The target is the HTH cro/C1-type domain-containing protein from Thermoprotei archaeon, possibly one domain of it.

Target sequence: MVRTRCELATKYVIPAVRALVASILVSKYGLTQVEAAKKMGTTQAAISYYLNSKRGFKAITILKKNREILKDIEDFTEAIYRENLSEEELAGALCRICRKIRDISEFKIY

Starting nanobody, the first template, numbered sequentially along the chain: DVQLQESGGGLVQAGGSLRLSCAASGSIDSFYKMGWWRQAPGKEREFVARITGSVVIALADSVKGRFTISIDSAENTLALQMNRLKPEDTAVYYCFAELSRRYWGQGTQVTVSS

The predicted pose of the binder on its target:
Amino acid sequence: MVRTRCELATKYVIPAVRALVASILVSKYGLTQVEAAKKMGTTQAAISYYLNSKRGFKAITILKKNREILKDIEDFTEAIYRENLSEEELAGALCRICRKIRDISEFKIY
Amino acid sequence: DVQLQESGGGLVQAGGSLRLSCAASGSIDSFYKMGWWRQAPGKEREFVARITGSVVIALADSVKGRFTISIDSAENTLALQMNRLKPEDTAVYYCFAELSRRYWGQGTQVTVSS
């Protein structure tokens, strides 16, 4: 059975996006990792794990090189910081960003 | 100064579709929030749809599954695709955009007949 784009996105892309969002919440908006995790509907441990992995660093570097993707992630992060987003809103936005990422060559293999 | 202009309103039969557009005088990509509110005769203005940070979408429960909001950066417009329209959707539809303050359009009438 061929892996779906959703399965690949869940395994590799979504964790990278979440890690980058958390990084920006901490570095630009001054949140702790615990506060960032709460705003994002995830755990501090999940954020810390991905940020400290070699895979997480590589994936974040790839995301930062794409201006359109990076802008979308920065805009999403601002909305997370300024608003009280529902789980539905968070998931929907992640899905929209993920669709764009799946088409860049460095993530198509995953 | 930012100006917003709605278009695409009109009269349509129940079950039909309309596409509203909102043209902005400034770069549409620079706004933090953009969306649509509507006001039916004798009622308060009510929320319809919003995009926040160009990727976060919220829709009123009454329009979920029927309406789609989108931004067309190339055309510098905000769109509201309205499908399976009902008489209850009859209202003046207002576009808004927000950065440090909120800007409103003049409104466009949508009338859905039985």
């Amino acid at each position: 059975m061929v892996r779906t784009r959703c399965e690949l996105a869940t395994k590799y892309v979504i964790p990278a996006v979440r890690a980058l969002v958390a990084s920006i919440l901490v570095s630009k908006y001054g949140l702790t990792q615990v506060e960032a995790a709460k705003k994002m509907g995830t755990t501090q441990a999940a954020i810390s794990y991905y940020l400290n992995s070699k895979r997480g660093f590589k994936a974040i570097t790839i995301l930062k090189k794409n201006r359109e993707i990076l802008k979308d992630i920065e805009d999403f992060t601002e909305a997370i910081y300024r608003e009280n987003l529902s789980e539905e809103e968070l998931a929907g936005a992640l899905c929209r960003i993920c669709r764009k990422i799946r088409d860049i060559s460095e993530f198509k293999i995953y | 100064d930012v100006q917003l202009q709605e278009s695409g309103g009109g009269l349509v039969q129940a079950g039909g579709s309309l596409r509203l557009s909102c043209a902005a005088s400034g770069s549409i990509d620079s706004f933090y929030k953009m969306g649509w509110w509507r006001q039916a005769p004798g009622k308060e203005r009510e929320f319809v749809a919003r995009i926040t940070g160009s990727v976060v979408i919220a829709l009123a429960d009454s329009v979920k599954g029927r309406f789609t909001i989108s931004i067309d950066s190339a055309e510098n417009t905000l769109a509201l695709q309205m499908n399976r329209l009902k008489p209850e959707d009859t209202a003046v539809y207002y576009c808004f955009a927000e950065l440090s303050r909120r800007y409103w359009g003049q409104g466009t009438q949508v009338t859905v007949s039985s």

Everything below, structures and outcomes alike, was computed by a model that judges how well the two chains fit together; nothing was measured, and whether any design truly binds is unknown.

## Trial 1: Tyr32Lys + Leu99Ala

This pair of changes, one in CDR1 and one in CDR3, scored below the template, which stayed as it was. In the template, Tyr32 lay against target residues Glu78, Ala79, Arg82 and Glu83, with a hydrogen bond to Glu83. Leu99 had no lasting contact with the target. The model could not place the double variant reliably. Lysine may have suited the two glutamates by charge, but it lacks tyrosine's aromatic ring. The changes came together, so their shares in the loss cannot be separated.

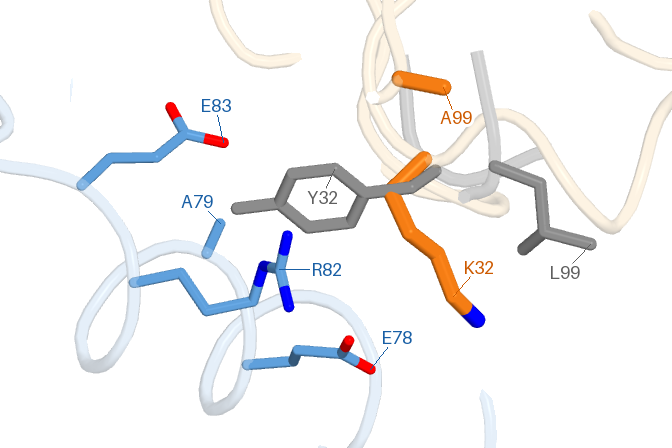
Tyr32Lys + Leu99Ala, with the old side chains gray, the new ones orange, and target residues Glu78, Ala79, Arg82 and Glu83 blue. The close-ups each come from a single predicted structure, whose polar contacts are dashed; the discussion ignores those that don't recur across predictions.

## Trial 2: Ser54Asn + Ser100Lys

With these changes in CDR2 and CDR3, the nanobody was expected to reduce affinity, and the template was kept. Ser54 had hydrogen-bonded to target Asp75, while Ser100 had touched nothing steadily. No trustworthy placement came back for the variant. Asparagine is also polar but larger than serine, so a tight fit near Asp75 may have been disturbed. Ser100Lys could equally have contributed.

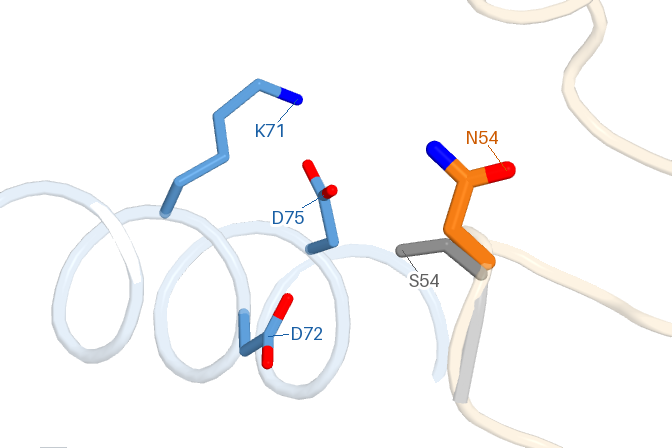
Ser54Asn, with target residues Lys71, Asp72 and Asp75.

## Trial 3: Ile57Val

This single CDR2 change scored above the template and was carried forward. Ile57 had rested against target Arg96, and Val57 did the same. The listed contacts therefore do not explain the gain. Valine is the smaller of two nonpolar side chains, and it may simply have fitted more easily beside Arg96.

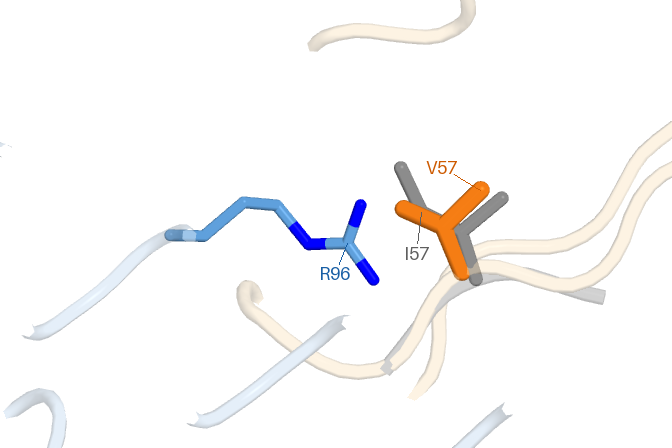
Ile57Val, with target residue Arg96.

## Trial 4: Arg50Lys + Ser54Gly

Together, these two CDR2 changes scored far below the template, which did not move. Arg50 had formed a salt bridge with target Glu89, and Ser54 a hydrogen bond with target Asp75. Neither contact could be confirmed in the variant, whose placement was unreliable. Lysine keeps the positive charge, but glycine has no side chain with which to replace serine's hydrogen bond. That may explain part of the loss, though the pair leaves the blame undivided.

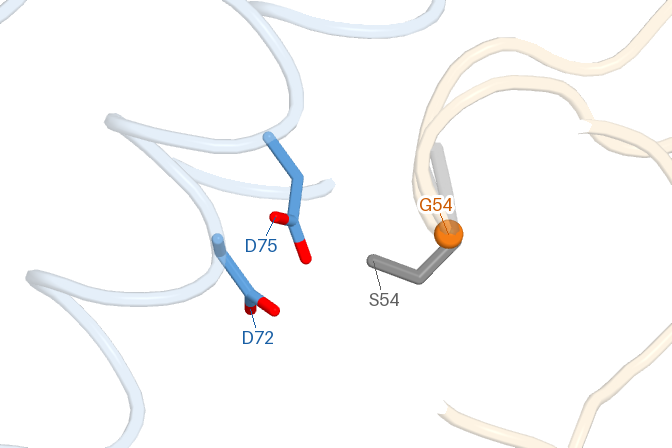
Ser54Gly, with target residues Asp72 and Asp75.

## Trial 5: Val57Ile + Ala58Asp

A large drop in expected affinity followed these neighboring CDR2 changes, and the template was retained. Val57 had rested on target Arg96, and Ala58 had only grazed target Glu89. The variant gave no dependable placement. Val57Ile alone would have restored the starting nanobody, which trailed the template by a lesser margin, so Asp58 probably added to the loss. Its negative charge would be unwelcome beside Glu89.

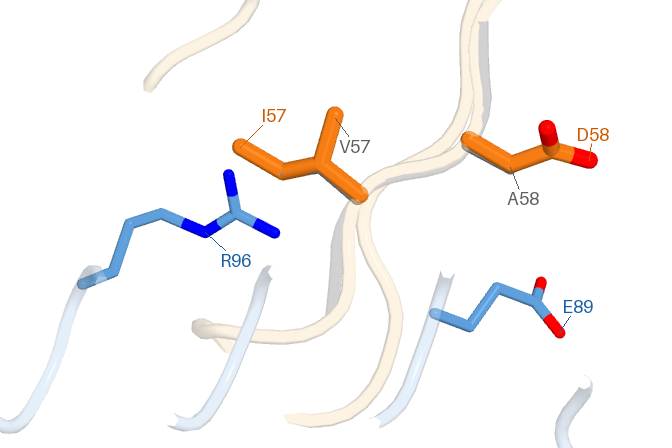
Val57Ile + Ala58Asp, with target residues Glu89 and Arg96.

## Trial 6: Ala58Lys + Ser100Lys

Adding a lysine in CDR2 and another in CDR3 was expected to enhance affinity, and both changes entered the template. The contacts hardly moved: position 58 still only brushed target Glu89, and position 100 still had no steady partner. They do not account for the gain. Lysine's positive charge should suit Glu89 better than alanine does, but neither change was tested alone, so neither can take the credit.

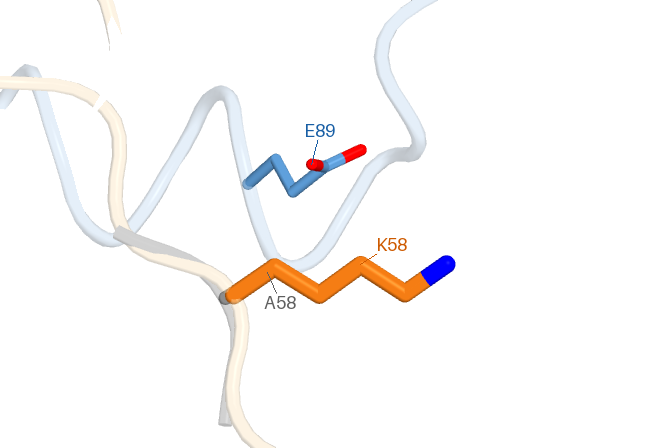
Ala58Lys, with target residue Glu89.

## Trial 7: Val56Pro

Proline at this CDR2 position scored far below the template, which was left unchanged. Val56 had lain against target residues Phe76, Leu85 and Glu89, a largely nonpolar setting. With proline the model lost confidence in the placement. Proline is nonpolar too, so polarity is an unlikely cause; its rigid ring may have prevented the loop from keeping its shape.

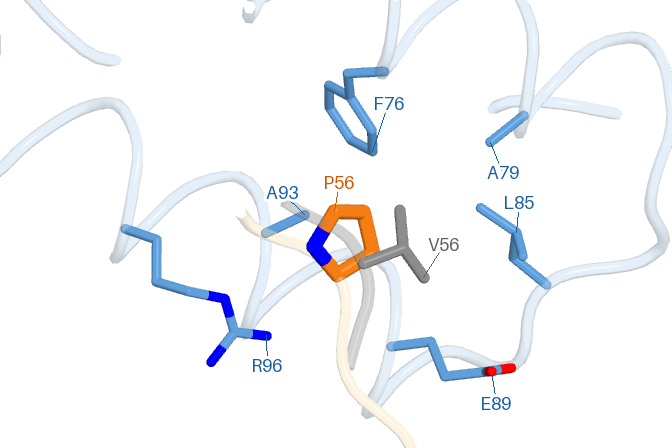
Val56Pro, laid onto the earlier design's pose, with target residues Phe76, Ala79, Leu85, Glu89, Ala93 and Arg96.

## Trial 8: Val55Gln

This CDR2 change scored below the template, so Val55 was kept. Val55 had nestled against target residues Asp72, Phe76 and Ile97, while its backbone hydrogen-bonded to target Arg96. Gln55 kept that backbone bond and the contacts with Asp72 and Ile97, and added a hydrogen bond to Asp72, but it lost Phe76. Elsewhere, the binder's Tyr32 gained contact with target Ala79, and Ser54 a hydrogen bond to target Asp75. These gains did not make up the difference, perhaps because a polar side chain suits Phe76 and Ile97 less well than valine.

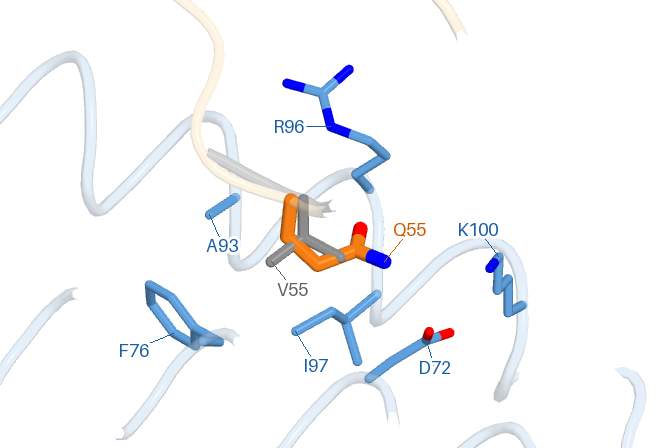
Val55Gln, with target residues Asp72, Phe76, Ala93, Arg96, Ile97 and Lys100.

## Trial 9: Val57Pro

Here too, in CDR2, the variant scored far below the template, and Val57 remained. Val57's contact was with target Arg96. No reliable placement was found for Pro57, so its own contacts are unknown. As proline is also nonpolar, the likelier problem is its stiff backbone.

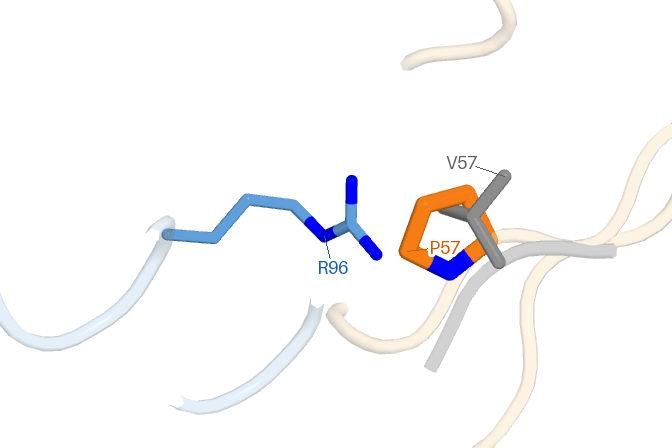
Val57Pro, laid onto the earlier design's pose, with target residue Arg96.

## Trial 10: Arg50Lys + Gly53Asp

These CDR2 changes were expected to reduce affinity greatly, and the template stood. Arg50 had held its salt bridge with target Glu89, while Gly53 had skimmed target residues Asp75 and Phe76. The variant could not be placed with confidence. An aspartate at position 53 would bring a negative charge close to Asp75, a probable source of repulsion. How much Arg50Lys contributed remains open.

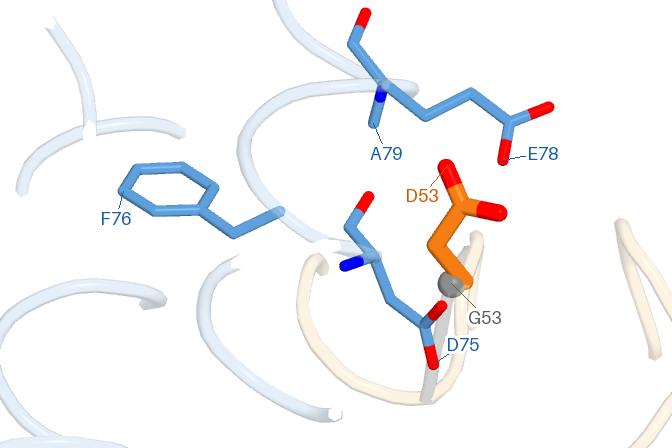
Gly53Asp, laid onto the earlier design's pose, with target residues Asp75, Phe76, Glu78 and Ala79.

## Trial 11: Ser54Thr + Lys58Pro

The template was kept after this CDR2 pair scored far below it. In the template of this stage, Ser54 made only light contact with target residues Asp72 and Asp75, as did Lys58 with target Glu89. The variant's placement was too uncertain to read. Threonine keeps serine's hydroxyl but is bulkier, whereas proline removes the positive charge facing Glu89. The second change looks the more disruptive, though the pairing leaves that unproven.

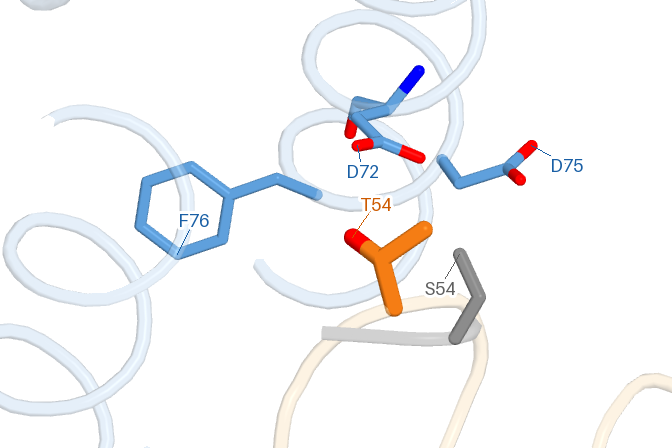
Ser54Thr, laid onto the earlier design's pose, with target residues Asp72, Asp75 and Phe76.

## Trial 12: Tyr32Leu + Gly53Pro

Changing CDR1 and CDR2 at once scored far below the template, and neither change was adopted. Tyr32 had rested on target residues Glu78, Arg82 and Glu83 and hydrogen-bonded to Glu83; Gly53 had lightly touched Asp75 and Phe76. None of this could be traced in the poorly placed variant. Leucine cannot form tyrosine's side-chain hydrogen bond, which may have mattered, but Gly53Pro may have done harm as well.

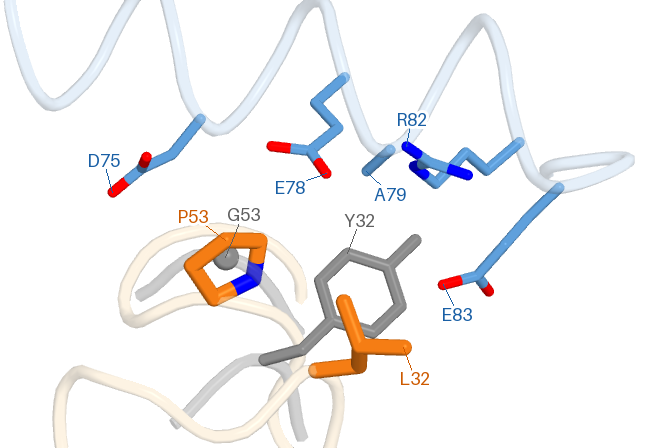
Tyr32Leu + Gly53Pro, with target residues Asp75, Glu78, Ala79, Arg82 and Glu83.

## Trial 13: Tyr32Thr + Lys33Leu

Both changes fell in CDR1, and the result was expected to reduce affinity by a wide margin; the template held. Besides the Tyr32 contacts with target residues Glu78, Arg82 and Glu83, the template had a salt bridge from Lys33 to Glu83. The model offered no firm placement for the variant. Leucine carries no charge and so cannot form that salt bridge, while threonine is much smaller than tyrosine. Their separate costs are unknown.

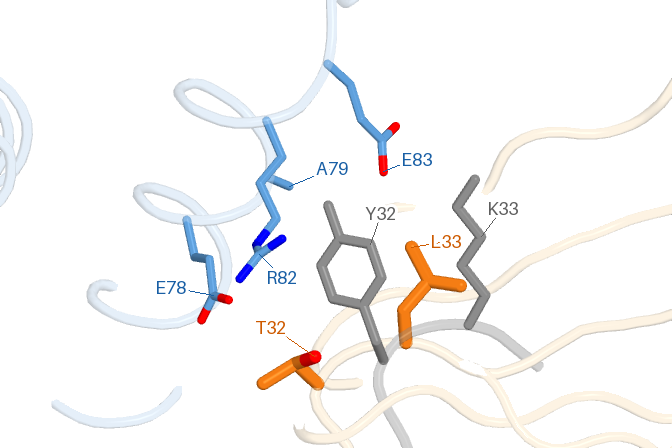
Tyr32Thr + Lys33Leu, with target residues Glu78, Ala79, Arg82 and Glu83.

## Trial 14: Tyr32Met

This change alone, in CDR1, scored far below the template, so the tyrosine stayed. Tyr32 had covered target residues Glu78, Arg82 and Glu83 and hydrogen-bonded to the last of them. Met32 had no dependable placement. Methionine is sizable but nonpolar, which suggests that bulk without a hydroxyl is not enough among these charged residues.

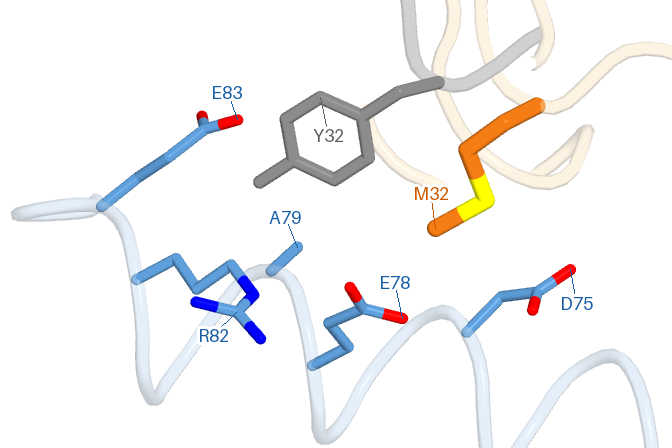
Tyr32Met, with target residues Asp75, Glu78, Ala79, Arg82 and Glu83.

## Trial 15: Tyr32His

Histidine in CDR1 also scored far below the template, which did not change. This variant's contacts could be read: His32 only skimmed target residues Glu78 and Glu83, without the hydrogen bond to Glu83 or the contact with Arg82. The binder's Val56 also lost its contact with target Glu89. Histidine is aromatic and polar but smaller than tyrosine, so it may not have reached far enough.

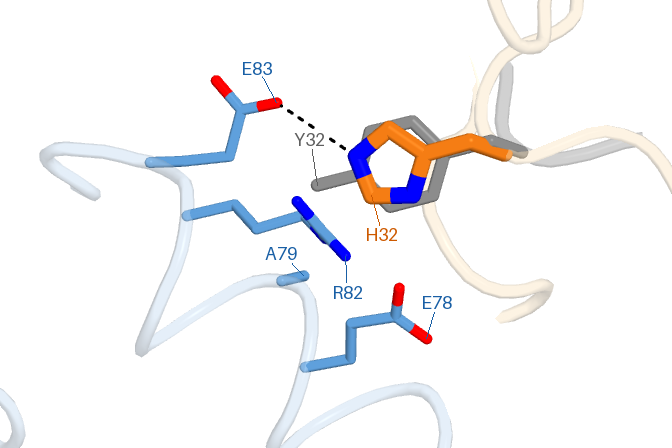
Tyr32His, with target residues Glu78, Ala79, Arg82 and Glu83.

## Trial 16: Tyr32Gln

Glutamine at the same CDR1 position was likewise expected to reduce affinity greatly, and the template was retained. The tyrosine's contacts with target residues Glu78, Arg82 and Glu83 had no reliable counterpart in the variant. Glutamine can form hydrogen bonds but has no aromatic ring, so polarity alone was probably insufficient.

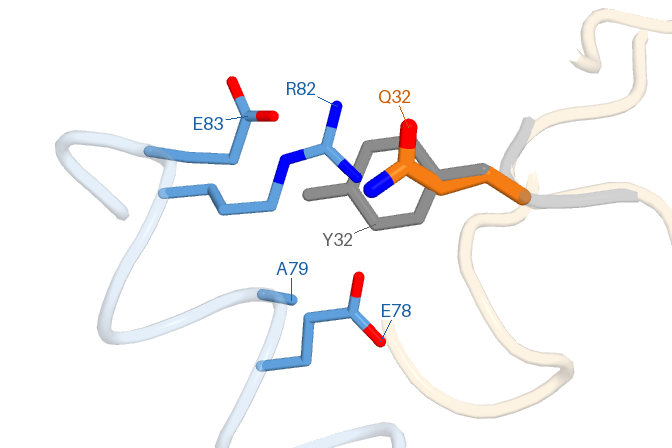
Tyr32Gln, laid onto the earlier design's pose, with target residues Glu78, Ala79, Arg82 and Glu83.

## Trial 17: Thr52Ile

This CDR2 change scored above the template and was adopted. Thr52 had only brushed target Ala79; Ile52 settled against both Ala79 and Glu83. Nearby, the binder's Val55 gained Arg96 but lost Phe76, and Val56 gained Ala79 but lost Glu89. Isoleucine's larger nonpolar side chain probably covers Ala79 better than threonine's.

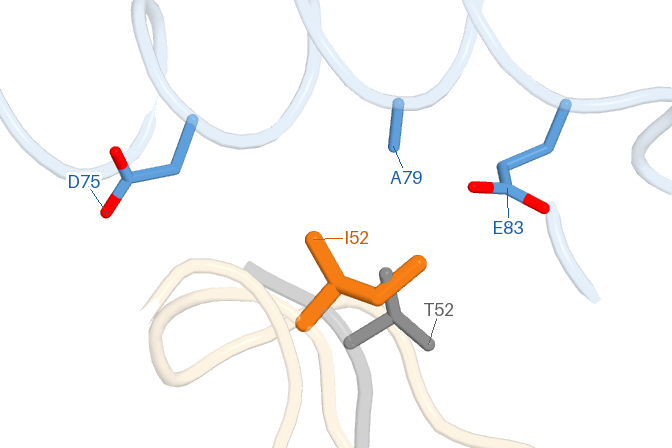
Thr52Ile, with target residues Asp75, Ala79 and Glu83.

## The final design

The best design was the last template, carrying Thr52Ile + Ile57Val + Ala58Lys + Ser100Lys. It scored far above the starting nanobody, with a confidently modelled interface.

Final nanobody: DVQLQESGGGLVQAGGSLRLSCAASGSIDSFYKMGWWRQAPGKEREFVARIIGSVVVKLADSVKGRFTISIDSAENTLALQMNRLKPEDTAVYYCFAELKRRYWGQGTQVTVSS

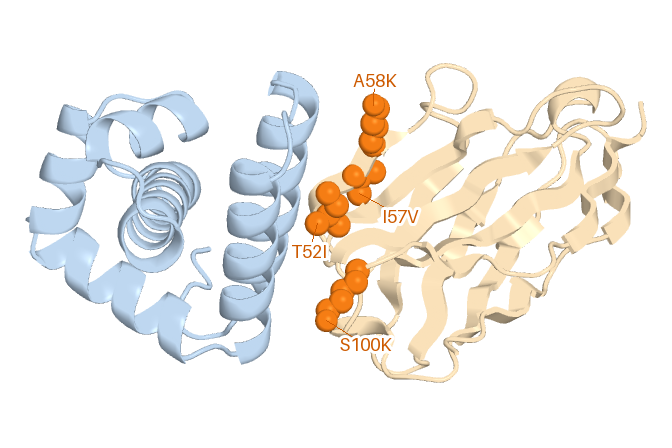
The whole final complex, with the target pale blue, the binder pale orange, and the side chains that differ from the start as orange spheres.

## What this target wants from a binder

The predictions favor a nanobody that meets the target's acidic residues with positive charge and its nonpolar patches with compact, nonpolar side chains. CDR1 and CDR2 carry the modelled interface.

Tyr32 has the clearest support. Met, His and Gln each scored far lower on their own, and Lys, Leu and Thr lost in pairs. The position seems to need tyrosine's size, ring and hydroxyl together. Next to it, Lys33 pairs with target Glu83; its one replacement, leucine, was tested only alongside a Tyr32 change.

In CDR2, Arg50 pairs with target Glu89, and lysine lost there twice, always in company. Isoleucine is favored at position 52, and valine over glutamine at 55. Valine is also favored over proline at 56, and over both isoleucine and proline at 57. Ser54, which hydrogen-bonds to target Asp72 and Lys100 in the final model, is best left alone for now: Asn, Gly and Thr all lost, though each in a pair. Gly53 merits similar caution.

Lysine at position 58 lies against target Glu89 in the final model, but its benefit was never separated from that of Ser100Lys. Framework Lys64 pairs with target Glu88 and was never varied.

The predictions advise against prolines at positions 56 and 57 and, more tentatively, against acidic side chains at 53 and 58, close to the target's own acids.